Nanobody mutations against a DUF6922 domain-containing protein from the Chryseobacterium group

Target sequence: MQKSSKLHPDFSKIPRFLFWDTDFDGIDWEKKYVAVIKRVFERGSDEAKSEIEQFYGKELVTMVLNSKSTKPMHLHINK

Starting nanobody, numbered sequentially along the chain: QVQLQESGGGLVQSGGSLRLSCAASRNDARIRLAGWYRQAPGNQRELVASISSDGTALYVDSVKGRFTISRDIAENTVYLQMNSLNPEDTAVYYCKGRLLLGSTMNDYWGKGTQVTVSS

Folding the sequences together gives this model.
Amino acid sequence: MQKSSKLHPDFSKIPRFLFWDTDFDGIDWEKKYVAVIKRVFERGSDEAKSEIEQFYGKELVTMVLNSKSTKPMHLHINK
Amino acid sequence: QVQLQESGGGLVQSGGSLRLSCAASRNDARIRLAGWYRQAPGNQRELVASISSDGTALYVDSVKGRFTISRDIAENTVYLQMNSLNPEDTAVYYCKGRLLLGSTMNDYWGKGTQVTVSS
């Protein structure tokens, strides 16, 4: 259980250029999950989408993608 | 060792309210991302609300305006306030949390609490 814990998605599957507008190493993957999911599903490869579903769970991803409220620009967090 | 425990379920008449709580068994296992799921008999478990560590909340359309997910950081607890309940809300409600203990993050499920809404 503890050995496979993840603090972030597998970065070999999530290209850094998807988040060109923010500090990639400073992304809080748990706080900004809405923006992360939307960005990856808007612009990412099938591999990146699959990794995001594994990281957050398909149900949360589906709920986020059906949401009307959030624009990708909320991922732009430099602080 | 770390467990999530739901409470606050029960029987309520249509139009009524309930408040569910989800607490971690250890205060040093900090809830970072949490959600409330529900499962009615014969249906798949569905996510109804989620909340991040900064308080950002998201809801499915069927509960928007009626349910409010919130958290108390000091008590390391997540809540679901359910108002204007109807019989279609009848389900077992589960808390799922992604908890940080030290440098390790893991997912945990509670055992569920029954919510029954009578007409």

The structures and binding effects here are computed, so treat them as plausible estimates rather than measurements.

1. The first mutant was N106D, in CDR3, and its predicted binding was stronger than that of the starting nanobody. The start could not be placed reliably on the target, whereas D106 now grazed target K6. An acid near a lysine may help, though so light a contact explains little. This became the working design.

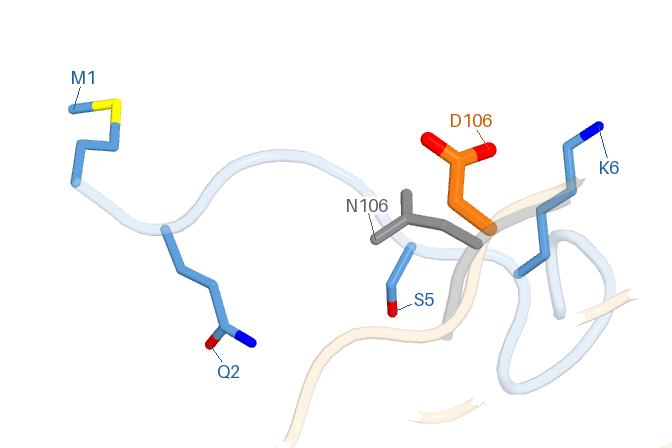
N106D near target S5 and K6, with the old side chain gray, the new one orange and target residues blue. The close-ups each come from a single predicted structure, whose polar contacts are dashed; the text goes by what most predictions agree on, which may be fewer bonds.

2. Together, S52D in CDR2 and R98D in CDR3 sharply lowered predicted affinity. S52 had rested against target Y33, while R98 had lain against target K6 and hydrogen-bonded to the target's F55 backbone. The mutant had no dependable binding position, and the blame could not be divided.

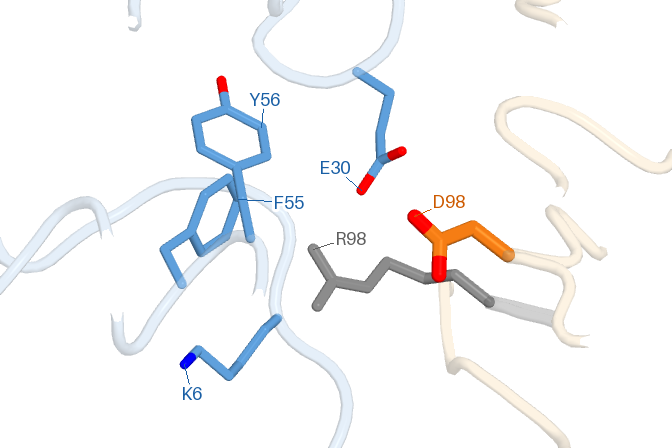
R98D with target K6, E30, F55 and Y56.

3. M105A, in CDR3, gave a computed gain in affinity. Alanine lost methionine's backbone hydrogen bond to target K6 but still touched K6 and L7, and binder T56 gained packing and a backbone hydrogen bond with target Y33. The smaller side chain perhaps let the nanobody settle better. It joined the working design.

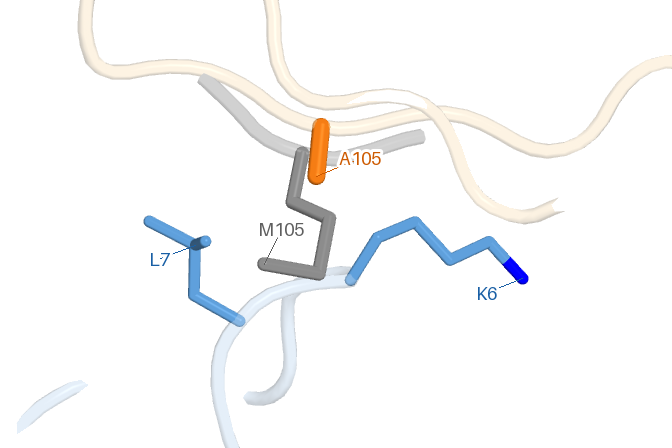
M105A with target K6 and L7.

4. The CDR1 pair R32L and L33I was a large predicted loss for binding. Leucine could not keep R32's salt bridge to target E30. Isoleucine retained target E30 and Y33 but missed Y56 and L60, which L33 had reached. Binder T56 also left Y33. Either mutation could have been responsible.

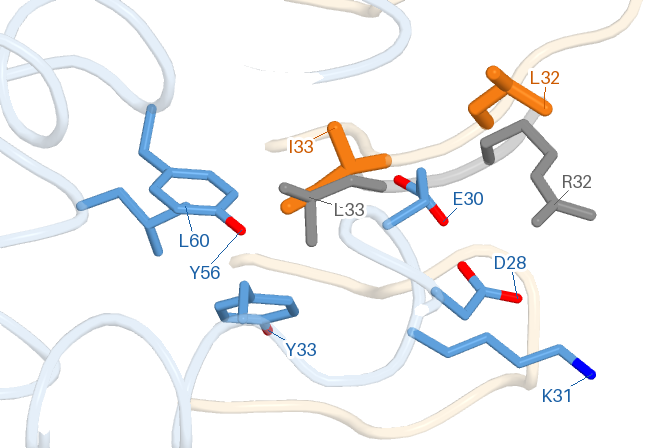
R32L and L33I with target E30, Y33, Y56 and L60.

5. Next came R98E alone, and modelled binding was diminished. Arginine had hydrogen-bonded to the backbones of target K6 and F55, whereas glutamate only skimmed K6 and E30. Binder A105's packing and R32's salt bridge went too. Those backbone bonds apparently mattered more than the repulsion between arginine and K6.

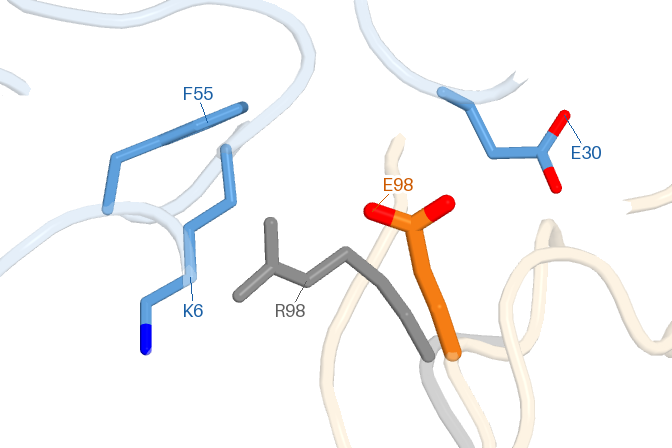
R98E with target K6, E30 and F55.

6. According to the prediction, D54F in CDR2 made the nanobody much worse at holding the target. Both side chains lay against target K31, but the mutant lost binder S53's hydrogen bonds to target E30 and T56's to target Y33. A small acid probably suited this lysine-facing spot better than a bulky ring.

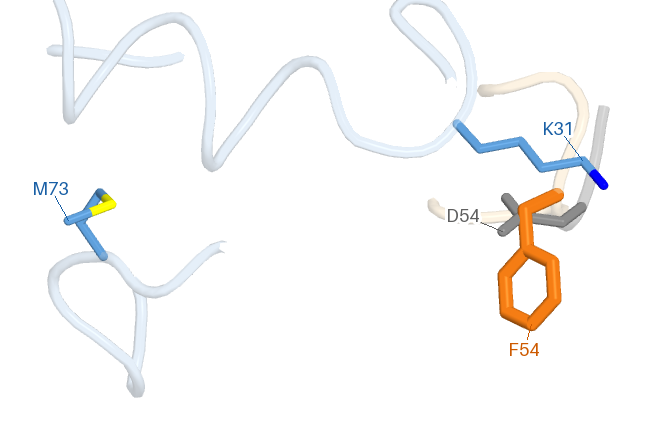
D54F with target K31 and M73.

7. For L33A, expected binding was far weaker than that of the working design. Leucine had nestled among target E30, Y33, Y56 and L60, with a backbone hydrogen bond to E30. With alanine, no reliable complex emerged, which suggests that leucine's hydrophobic bulk anchored the interface.

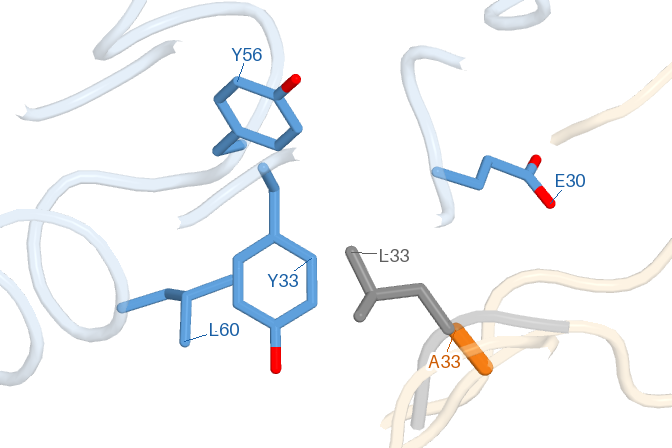
L33A with target E30, Y33, Y56 and L60.

8. The CDR2 mutation S50E lowered predicted affinity. Serine had hydrogen-bonded to target Y33. Glutamate instead pressed against target Y33 and L60, while binder L33 lost hold of target E30 and L60. The longer, charged side chain seems to have crowded that leucine.

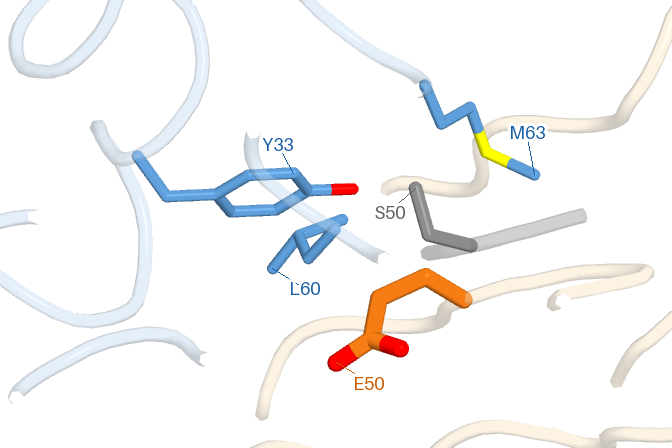
S50E with target Y33, L60 and M63.

9. Mutant S52P came out with a computed loss in affinity. Proline added target E30 and K31 to serine's contact with Y33, but binder T56 separated from Y33 and framework V60 from target M63. Proline's rigid backbone may have reshaped CDR2, trading useful contacts for poorer ones.

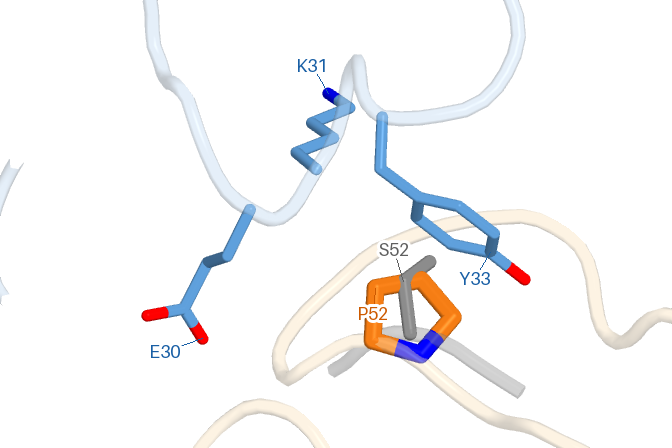
S52P with target E30, K31 and Y33.

10. R98K was a large loss for modelled binding. Lysine kept the charge but only brushed target S5 and K6, without arginine's backbone hydrogen bonds. Binder D107 also lost its salt bridge to K6. Since glutamate had also fared worse, the position likely needed arginine's reach and branched hydrogen-bonding tip.

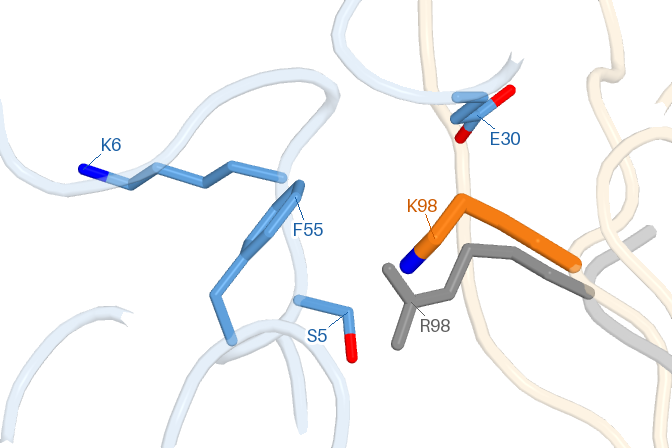
R98K with target S5, K6 and F55.

11. With I51V in CDR2, predicted binding was diminished. Either residue made only glancing contact with target Y33, yet binder L33's packing and S53's hydrogen bonds with target E30 disappeared. The effect was presumably indirect, with isoleucine supporting the loop's shape.

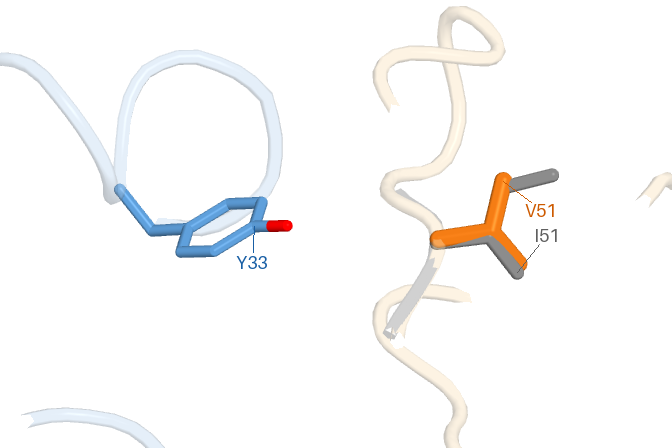
I51V with target Y33.

12. Combining I51V with A105V was predicted to make the nanobody much worse at holding the target. V51 had no consistent target contact, V105 touched target K6 and L7 just as alanine had, and binder T56 lost its hydrogen bond. The drop exceeded that of I51V alone, implicating V105, although its own contacts did not show why.

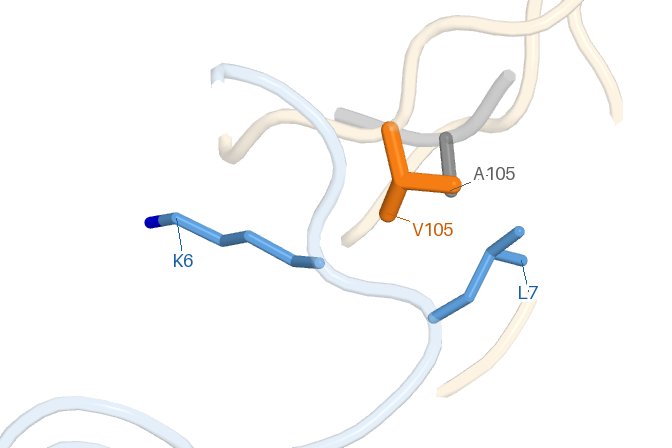
A105V with target K6 and L7.

13. The CDR3 double mutant S103K and A105R had far weaker computed binding than the working design. K103 gave up serine's faint contact with target L7. R105 formed a new salt bridge to target E30, but binder L33 and S53 lost their backbone hydrogen bonds to that residue. Arginine may have competed for E30, though neither mutation was tested alone.

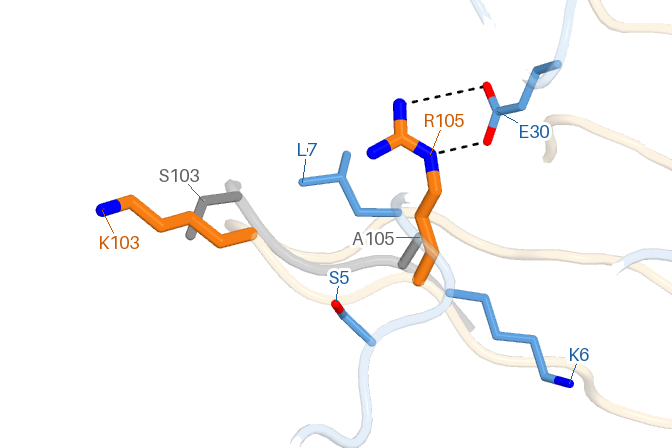
S103K and A105R with target K6, L7 and E30.

14. Together, Y59M in CDR2 and L100Y in CDR3 raised predicted affinity. Binder position 59 stayed marginal to target M63, while Y100 settled against target L7, which leucine had hardly reached. The ring's broader surface is a plausible explanation, but the mutations were not separated. Both entered the working design.

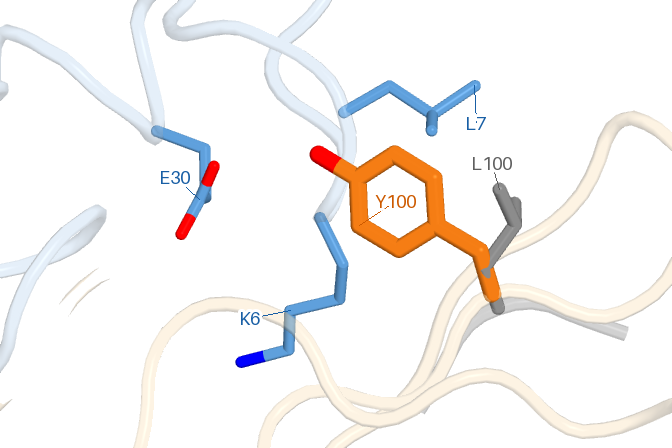
L100Y with target K6, L7 and E30.

15. S53Y with M59F, both in CDR2, brought a steep loss in modelled affinity. S53 had hydrogen-bonded to target E30 through backbone and side chain, whereas tyrosine found no stable partner. F59, like methionine, merely grazed target M63. Binder R98 gained a salt bridge to E30, but L33 and T56 lost hydrogen bonds. Losing the serine was the likelier cause.

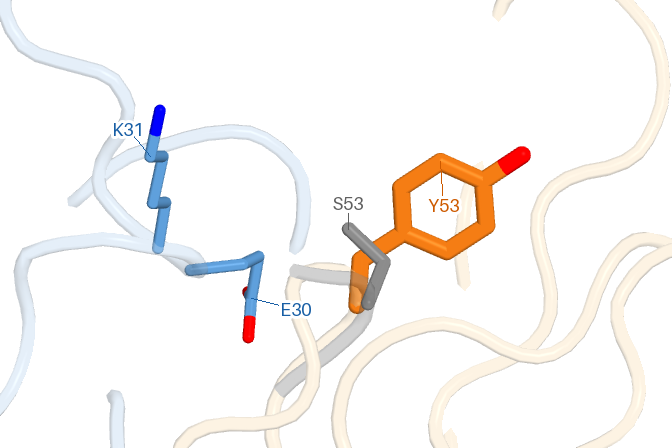
S53Y with target E30 and K31.

16. A105W was a predicted loss for binding. Tryptophan kept target L7, reached E30 and made a backbone hydrogen bond to S5, but both it and binder D107 stopped packing against target K6. As with methionine, extra bulk here seemed less suitable than alanine.

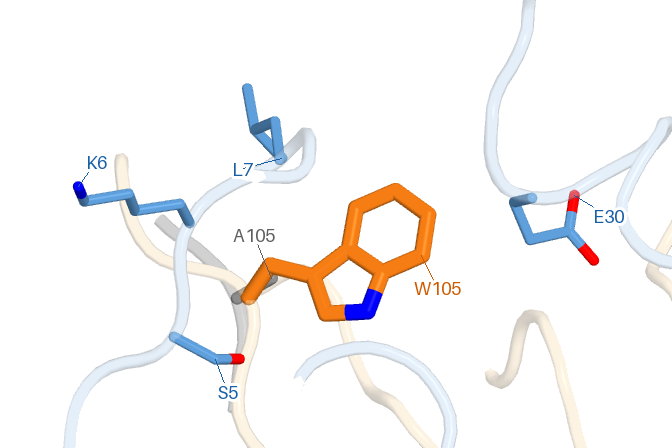
A105W with target S5, K6, L7 and E30.

17. Under D54Y, expected binding was greatly diminished. Tyrosine kept the contact with target K31 and added a hydrogen bond to target D28. Despite this and other new contacts, binder S50 lost its packing against target Y33 and R98 its bond to the K6 backbone. As with phenylalanine, replacing the acid with a ring appeared to unsettle contacts elsewhere.

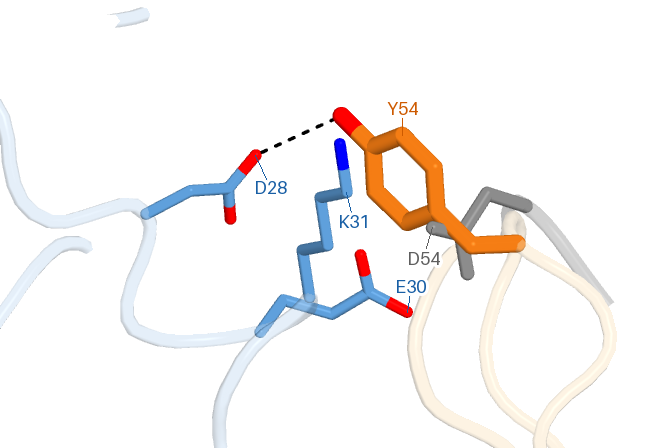
D54Y with target D28, E30 and K31.

18. In the prediction, A105G with D107N in CDR3 left the nanobody much worse at holding the target. Glycine gave up target K6 and L7 for a fleeting touch on S5. Neutral asparagine lost D107's salt bridge to K6, and binder R98 no longer packed there either. Both mutations plausibly loosened CDR3's grip.

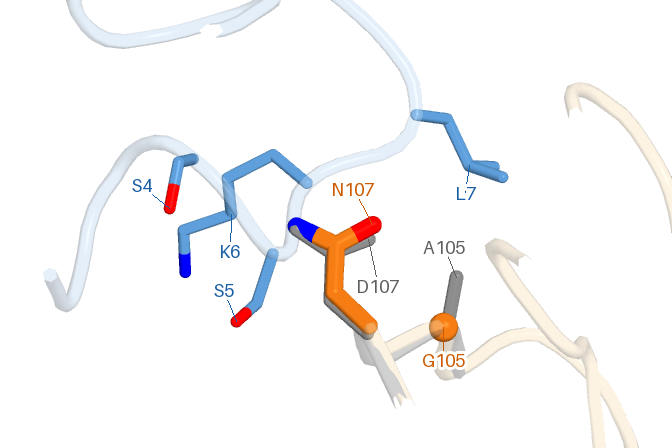
A105G and D107N with target S5, K6 and L7.

The best design overall was mutant 14, carrying Y59M, L100Y, M105A and N106D. It had a confidently modelled interface and far better predicted binding than the start.

Final sequence: QVQLQESGGGLVQSGGSLRLSCAASRNDARIRLAGWYRQAPGNQRELVASISSDGTALMVDSVKGRFTISRDIAENTVYLQMNSLNPEDTAVYYCKGRLYLGSTADDYWGKGTQVTVSS

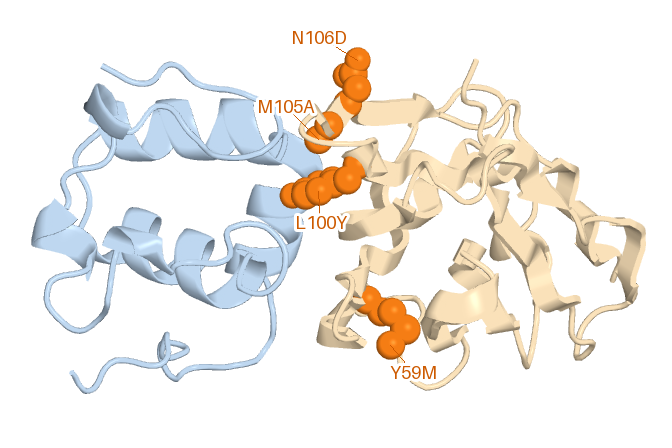
The final complex, with the target pale blue, the nanobody pale orange and side chains that differ from the start as orange spheres.

Around target E30, K31 and Y33, the predictions favored leucine at binder position 33, which also reached target Y56 and L60. They favored small polar side chains in CDR2: serines at 50, 52 and 53, and aspartate at 54 beside K31, with I51 retained. Binder R32 and T56 also sat on this patch. Binder Y37, L47, L58 and V60 covered a mostly hydrophobic surface that included target L60, M63 and V64, but were never varied.

Around target K6 and L7, the predictions favored arginine at binder position 98 for backbone hydrogen bonds, alanine at 105 and aspartate at 106. D107's salt bridge and Y100's ring also belonged to the preferred arrangement, though each was changed only as part of a pair.

The predictions argued against shrinking binder L33, replacing R98 even with lysine, putting aromatics at 54, adding bulk at 105, or placing glutamate at 50 or proline at 52. A new contact was often a poor trade when the existing hydrogen bonds to target E30, Y33 or K6 were lost with it.